Side-chain changes in a nanobody designed against uroporphyrinogen decarboxylase

The target, uroporphyrinogen decarboxylase (URO-D) from Sporobacter termitidis: MLEDQLEYEDEIAAVCDMFADQQIQALQYFQYAPLPVKRVFFPLHKGMDGFISPKQYEKLYWKPLKKVMLALIDMGVTPFIYTEGRYETRLEQLADVPKGKVLYHFETVDMKEAKRILGNVACISGNLPIALMEFGKKAQVVAYCKYLIDTCAPGGGYIFDFSGSLENTKQENLDAMFDTLDTYK

The starting binder, a nanobody (VHH): QVQLVESGGGLAKPGGSLRLSCVATGTIYRILFRGWYRQAPGKDRELVAEIIGVNVILYADSVKGRFTISRDDAKNAVYLQMSDLKSEDTAVYYCNILFQANPRHPGKWDNYWGQGTRVTVSS

Residues are numbered sequentially along each chain, not by an antibody scheme. In the starting model, the binder's CDR2 lay against a target helix bearing Ala139, Gln140, Ala143, Tyr144 and Tyr147, and reached the target's loop residue Asp110. CDR1 ran from target Arg86 and Thr108 to Pro129, Ala131 and Leu132. CDR3 touched target Ala131 and Phe135, and the binder's framework Tyr37 hydrogen-bonded to target Lys137.

All structures and binding outcomes here were computed by a structure prediction model, not measured. Each trial changed the best binder so far, called the incumbent, and was compared with it.

The first trial was p.Val54Pro/p.Gly107Arg. In CDR2, Val54 rested on target Asp110, while Gly107 in CDR3 had no steady partner. The predicted effect was positive, and the variant became the incumbent. Pro54 kept the Asp110 contact. Arg107 formed a salt bridge with target Glu167, hydrogen-bonded to the backbone of Ser165 and lay against Ile130, although binder Arg30 lost its salt bridge to target Glu107. A long, positive side chain reaching an unused carboxylate plausibly helped, but proline may also have stiffened CDR2.

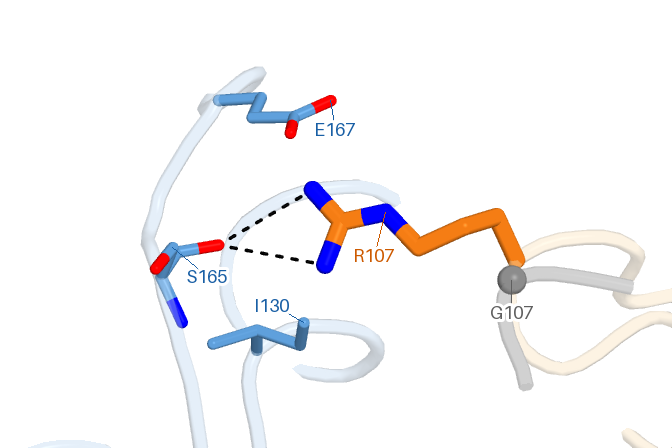
The p.Gly107Arg site with target Ile130, Ser165 and Glu167, in close-up colours of gray for old side chains, orange for new and blue for the target. Each close-up shows one of several predicted models, with close polar atoms joined by dashes; only those that persist from model to model count as bonds in the text.

Next came p.Tyr29Leu, at a CDR1 tyrosine that only grazed target Arg86. The change was predicted to be neutral and was not kept. Leu29 had no steady contact, and binder Arg107 slipped off target Ile130. Neither contact seemed to have contributed much.

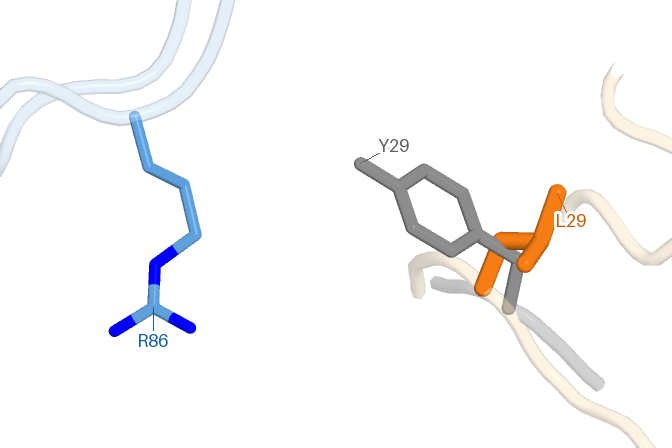
The p.Tyr29Leu site beside target Arg86.

In p.Glu50Asn/p.Leu58His, both changes fell in CDR2. Glu50 hydrogen-bonded to target Gln140, and Leu58 covered target Ala139 and Ala143. The variant ranked far worse. It could not be placed confidently, leaving no contacts to interpret. A polar histidine might suit two alanine methyl groups poorly, but this trial did not separate the changes.

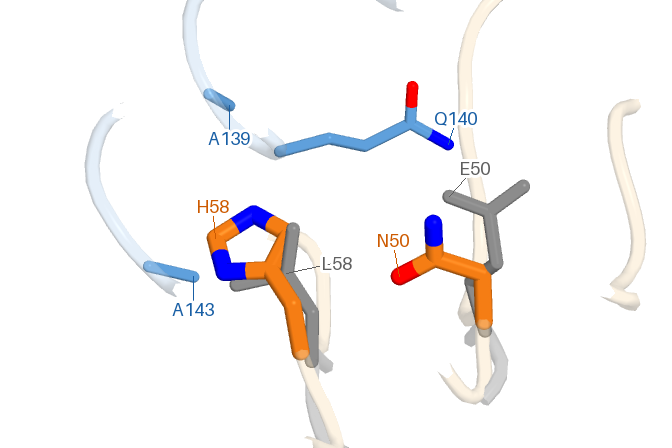
The p.Glu50Asn/p.Leu58His sites with target Ala139, Gln140 and Ala143.

The trial p.Leu32Phe/p.Glu50Trp/p.Ile52Leu involved CDR1 and CDR2. Leu32 sat on target Pro129, Ala131 and Leu132, Glu50 bonded to Gln140, and Ile52 touched Leu132, Gln140 and Tyr144. The result was a much poorer predicted binder. It adopted a different pose, with Phe32 on target Tyr8, Glu11, Ile12 and Val15, Leu52 on Val15, and Trp50 without a steady partner. The original site probably could not accommodate the combined bulk and altered shapes.

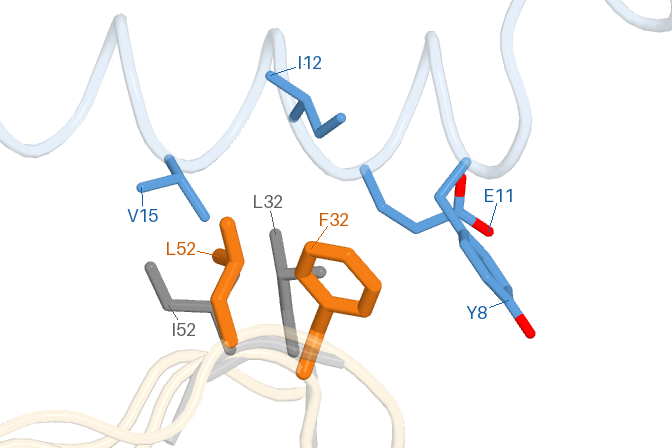
The p.Leu32Phe/p.Ile52Leu sites with target Tyr8, Glu11, Ile12 and Val15, the incumbent superposed on the variant's pose.

Then came p.Tyr29Lys/p.Ile52Phe/p.Asn55Ile. Tyr29 brushed target Arg86, Ile52 lay among Leu132, Gln140 and Tyr144, and Asn55 in CDR2 hydrogen-bonded to Asp110 and Tyr147. The predicted effect was strongly negative, and no reliable pose emerged. Crowding by the phenyl ring or repulsion between the lysine and target Arg86 could have contributed, though neither was tested alone.

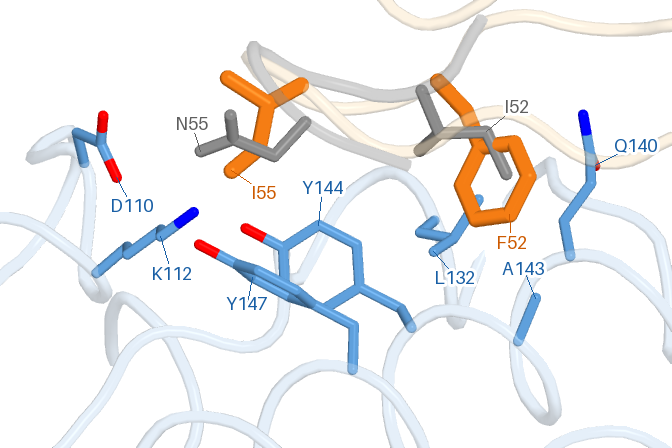
The p.Ile52Phe/p.Asn55Ile sites amid target Asp110, Leu132, Gln140, Tyr144 and Tyr147.

The single change p.Gly53Asp replaced a CDR2 glycine that had no steady target contact. The variant ranked better and took over as incumbent. Asp53 only skimmed target Tyr144. Binder Leu58 gained contact with target Gln140, while binder Asn55 lost its hold on Asp110 and Tyr147. These contacts did not explain the gain. Replacing a flexible glycine may have favored a useful loop shape.

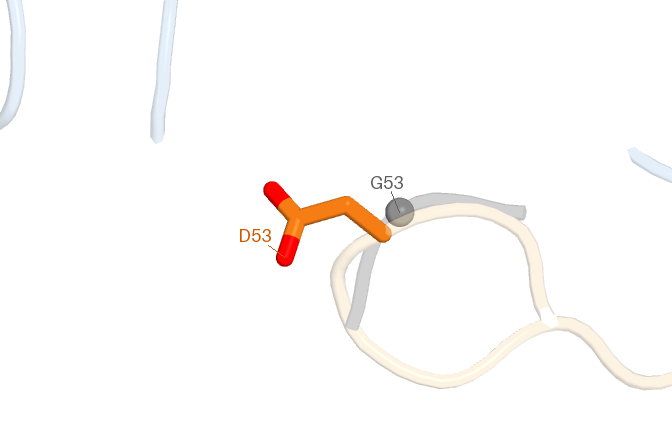
The p.Gly53Asp site, with no target residue near enough to draw.

The trial p.Val56Ile/p.Leu58Ile/p.Leu98Phe exchanged hydrophobic residues. In CDR2, Val56 lay on target Ala143, Tyr144 and Tyr147, and Leu58 on Gln140 and Ala143. In CDR3, Leu98 met target Phe135. The combination was predicted to be beneficial and became the incumbent. Each new residue kept its predecessor's partners. Binder Pro54 gained contact with target Tyr147, and binder Tyr37 traded packing against Lys137 for a hydrogen bond. Fuller coverage of the helix and an aromatic partner for Phe135 were plausible reasons, but no single change could be credited.

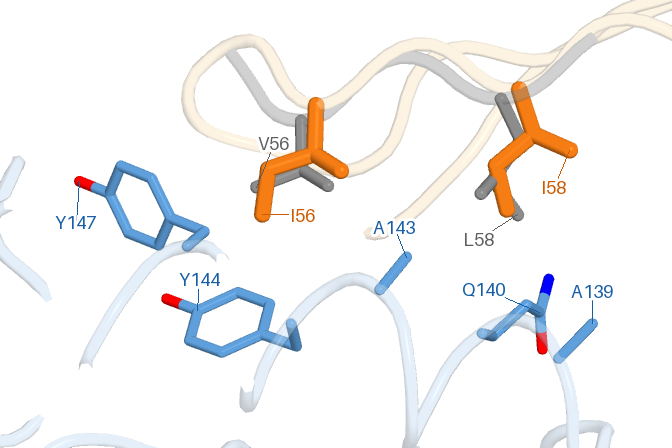
The p.Val56Ile/p.Leu58Ile sites against target Gln140, Ala143, Tyr144 and Tyr147.

In p.Ile56Leu/p.Arg107Asn, the outgoing isoleucine touched target Ala143, Tyr144 and Tyr147, and the arginine paired with target Glu167. This was a far poorer predicted binder. Leu56 retained the same neighbors, whereas the short, uncharged Asn107 lost the salt bridge and merely brushed target Phe135. The lost charge pair was the visible difference, but the leucine's shape could equally have been responsible.

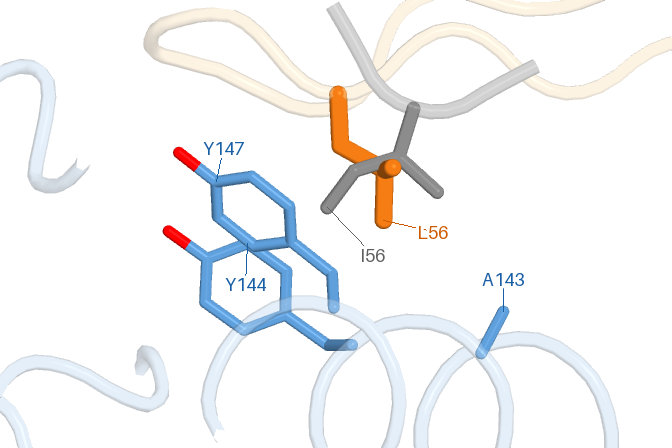
The p.Ile56Leu site with target Ala143, Tyr144 and Tyr147.

Next was p.Leu32Met/p.Phe98Ala. Leu32 covered target Pro129, Ala131 and Leu132, and Phe98 lay against Phe135. The pair was predicted to be strongly deleterious. Met32 kept the leucine's partners, but Ala98 made no steady contact. Binder Phe33 picked up target Phe135, binder Arg107 regained Ile130, and binder Tyr37 touched Lys137 without its hydrogen bond. Removing the ring at position 98 probably left a gap that these adjustments could not fill, though methionine may have shared the cost.

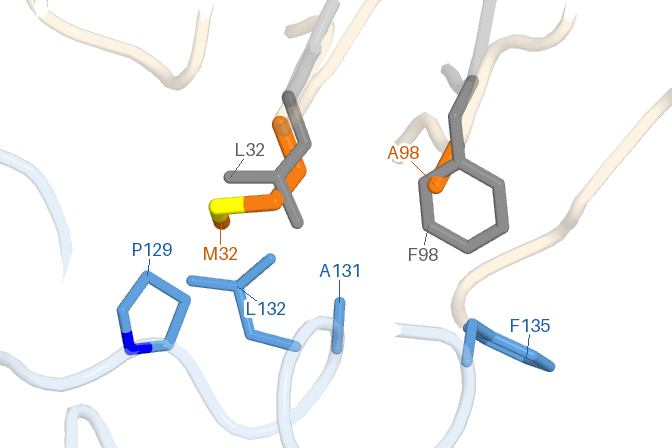
The p.Leu32Met/p.Phe98Ala sites with target Pro129, Ala131, Leu132 and Phe135.

The trial p.Tyr29Glu/p.Ile58Thr/p.Phe98Gly touched every CDR. Tyr29 now rested on target Arg86, Ile58 on Gln140 and Ala143, and Phe98 on Phe135. It ranked much worse than the incumbent. Glu29 and Gly98 had no steady partners, and Thr58 scarcely reached target Ala143. Binder Tyr37 lost its bond to Lys137, and Pro54 its contact with Tyr144. The likely cause was the loss of nonpolar surface at several places at once.

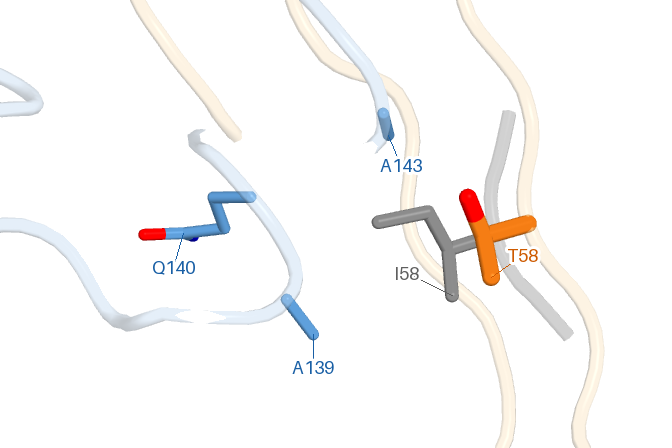
The p.Ile58Thr site with target Ala139, Gln140 and Ala143.

For p.Leu32Tyr/p.Phe33Lys/p.Pro54Trp, the starting points were Leu32 on target Pro129, Ala131 and Leu132, its CDR1 neighbor Phe33 on Leu132 and Gln140, and Pro54 on Asp110, Tyr144 and Tyr147. The predicted effect was large and negative. Tyr32 lost target Ala131, Lys33 just grazed Gln140, and Trp54 left the tyrosines to lie on Thr108, Val109 and Asp110. Binder Arg30 and Asp53 gained hydrogen bonds to target Thr108 and Tyr144, respectively, while Tyr37 lost its own. The new polar bonds apparently could not make up for disturbed hydrophobic packing.

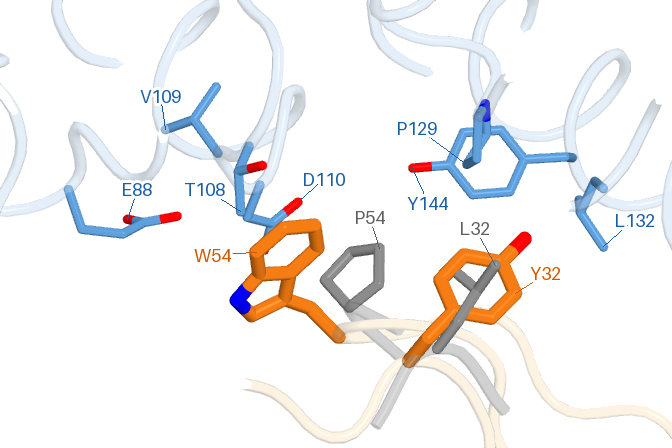
The p.Leu32Tyr/p.Pro54Trp sites with target Thr108, Val109, Asp110, Pro129 and Leu132.

The change p.Ile56Leu was then tried alone, at the residue facing target Ala143, Tyr144 and Tyr147. The variant ranked far worse. Leucine touched the same residues, so the contacts offered no explanation. Isoleucine and valine both branch at the beta carbon, while leucine branches farther out, and that shape may have mattered for the fit or the local backbone. The earlier pairing with p.Arg107Asn therefore could not establish the value of the salt bridge.

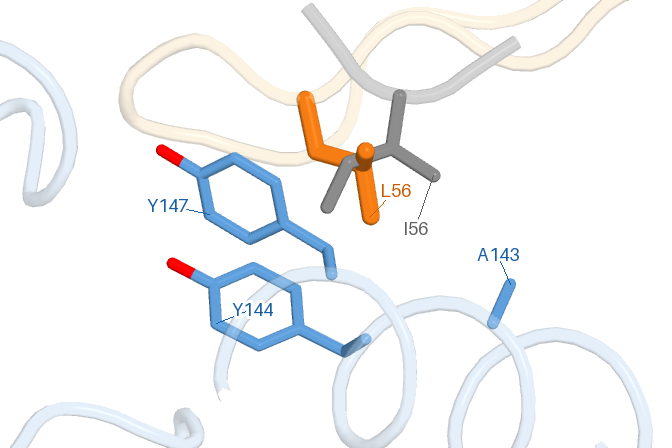
The p.Ile56Leu change on its own, with target Ala143, Tyr144 and Tyr147.

In p.Arg30Lys/p.Glu50Tyr, the CDR1 arginine lay on target Thr108, near the like-charged Arg86. Glu50 hydrogen-bonded to target Gln140 and, in this incumbent, also formed a salt bridge with Lys137. The changes were predicted to be highly deleterious. Lys30 still touched Thr108, but Tyr50 made only glancing contact with Gln140. The contacts of binder Tyr37 with Lys137 and Pro54 with Tyr144 disappeared. A bulky ring in this polar spot seemed the likelier cause.

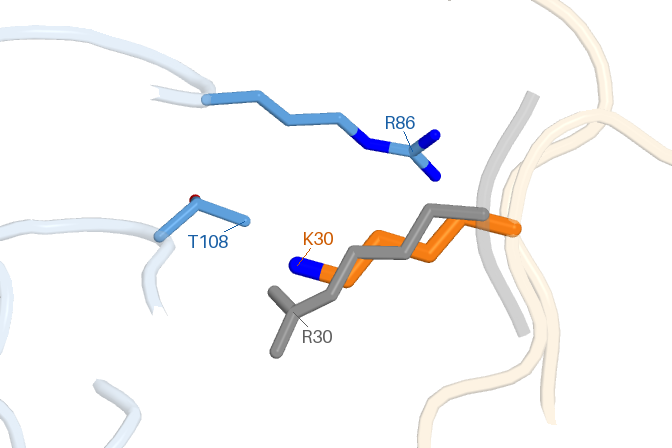
The p.Arg30Lys site with target Arg86 and Thr108.

With p.Glu50Phe, only the glutamate linking target Lys137 and Gln140 was replaced. The outcome was a much poorer predicted binder. Phe50 hardly met Gln140, and binder Tyr37 lost its hydrogen bond to Lys137. An aromatic ring here was thus enough for a large predicted loss, probably because it added bulk while leaving the glutamine's amide without a partner.

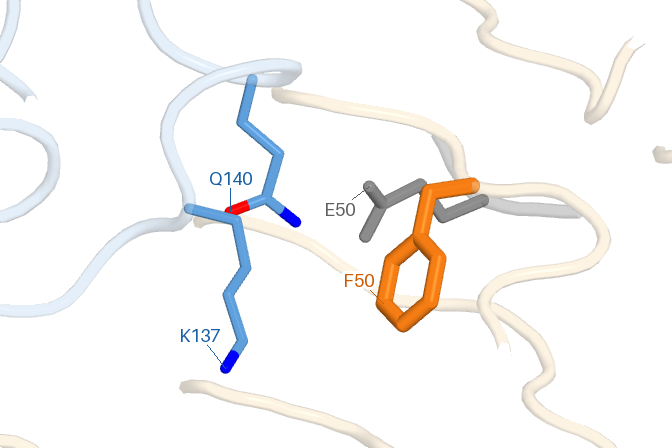
The p.Glu50Phe site with target Lys137 and Gln140.

The trial p.Ile56Trp returned to the isoleucine on target Ala143, Tyr144 and Tyr147. Its predicted effect was sharply negative, and the binder could not be positioned with confidence. The indole was probably too large for a place that had suited compact, beta-branched residues.

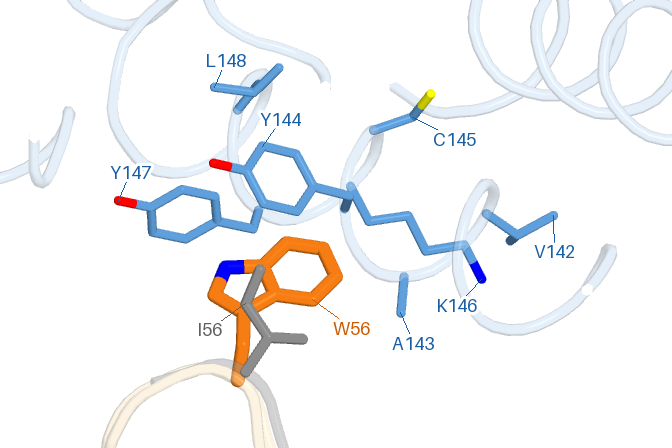
The p.Ile56Trp site near target Ala143, Tyr144 and Tyr147, the variant superposed on the incumbent's pose.

Next, p.Glu50Asn was tried alone, replacing the partner of target Lys137 and Gln140. It ranked about level with the incumbent, which was retained. Asn50 kept the hydrogen bond to Gln140. The salt bridge was lost, as were the contacts of binder Tyr37 with Lys137 and Pro54 with Tyr144. A modest polar partner for Gln140 thus seemed to matter more than charge. This also cast suspicion on His58 in the earlier pairing, although the background had since changed.

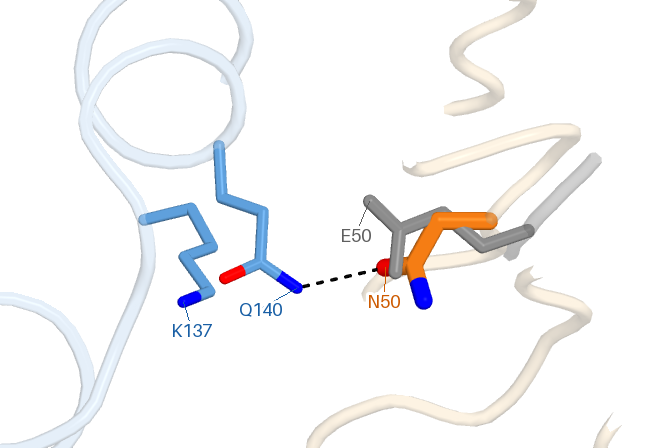
The p.Glu50Asn site with target Lys137 and Gln140.

The change p.Pro103Ile replaced a CDR3 proline with no steady target contact. It was predicted to be neutral and was not carried forward. Ile103 reached target Met48, but this extra nonpolar contact apparently added little, or was offset by a more flexible loop.

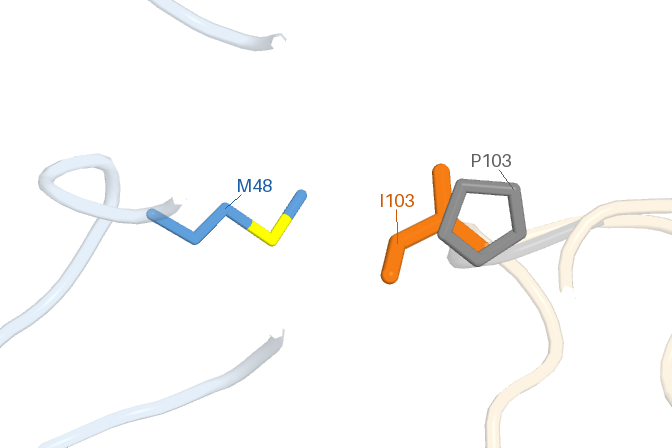
The p.Pro103Ile site with target Met48.

The best design carried p.Gly53Asp/p.Val54Pro/p.Val56Ile/p.Leu58Ile/p.Leu98Phe/p.Gly107Arg. It had a confidently predicted interface and ranked far better than the starting nanobody.

Its sequence: QVQLVESGGGLAKPGGSLRLSCVATGTIYRILFRGWYRQAPGKDRELVAEIIDPNIIIYADSVKGRFTISRDDAKNAVYLQMSDLKSEDTAVYYCNIFFQANPRHPRKWDNYWGQGTRVTVSS

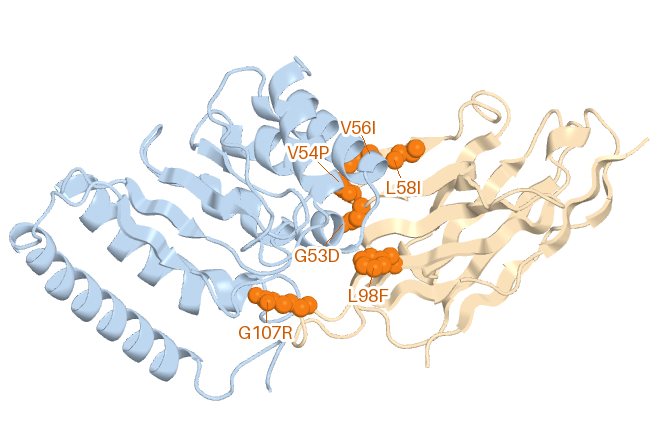
The whole final complex, with the target pale blue, the binder pale orange and side chains that differ from the start as orange spheres.

The predictions favored closely fitted, nonpolar coverage of the target helix from Gln140 to Tyr147. On the binder, that meant a compact, beta-branched residue at 56, with isoleucine retained at 52 and 58 and proline at 54. Position 50 called for a modest polar side chain able to hydrogen-bond to target Gln140, and glutamate or asparagine served. Aspartate was preferred to glycine at 53, for reasons the contacts left open.

On the evidence of combined changes only, the predictions also favored Leu32 and Phe33 around target Leu132, a large hydrophobic residue at 98 against target Phe135, and Arg107 reaching target Glu167. Binder positions 29 and 103 each tolerated a substitution without predicted gain. The clearest things to avoid were aromatic rings at 50 and leucine or tryptophan at 56. Polar residues at 58 and very small ones at 98 were also suspect, having appeared only in much poorer predicted binders.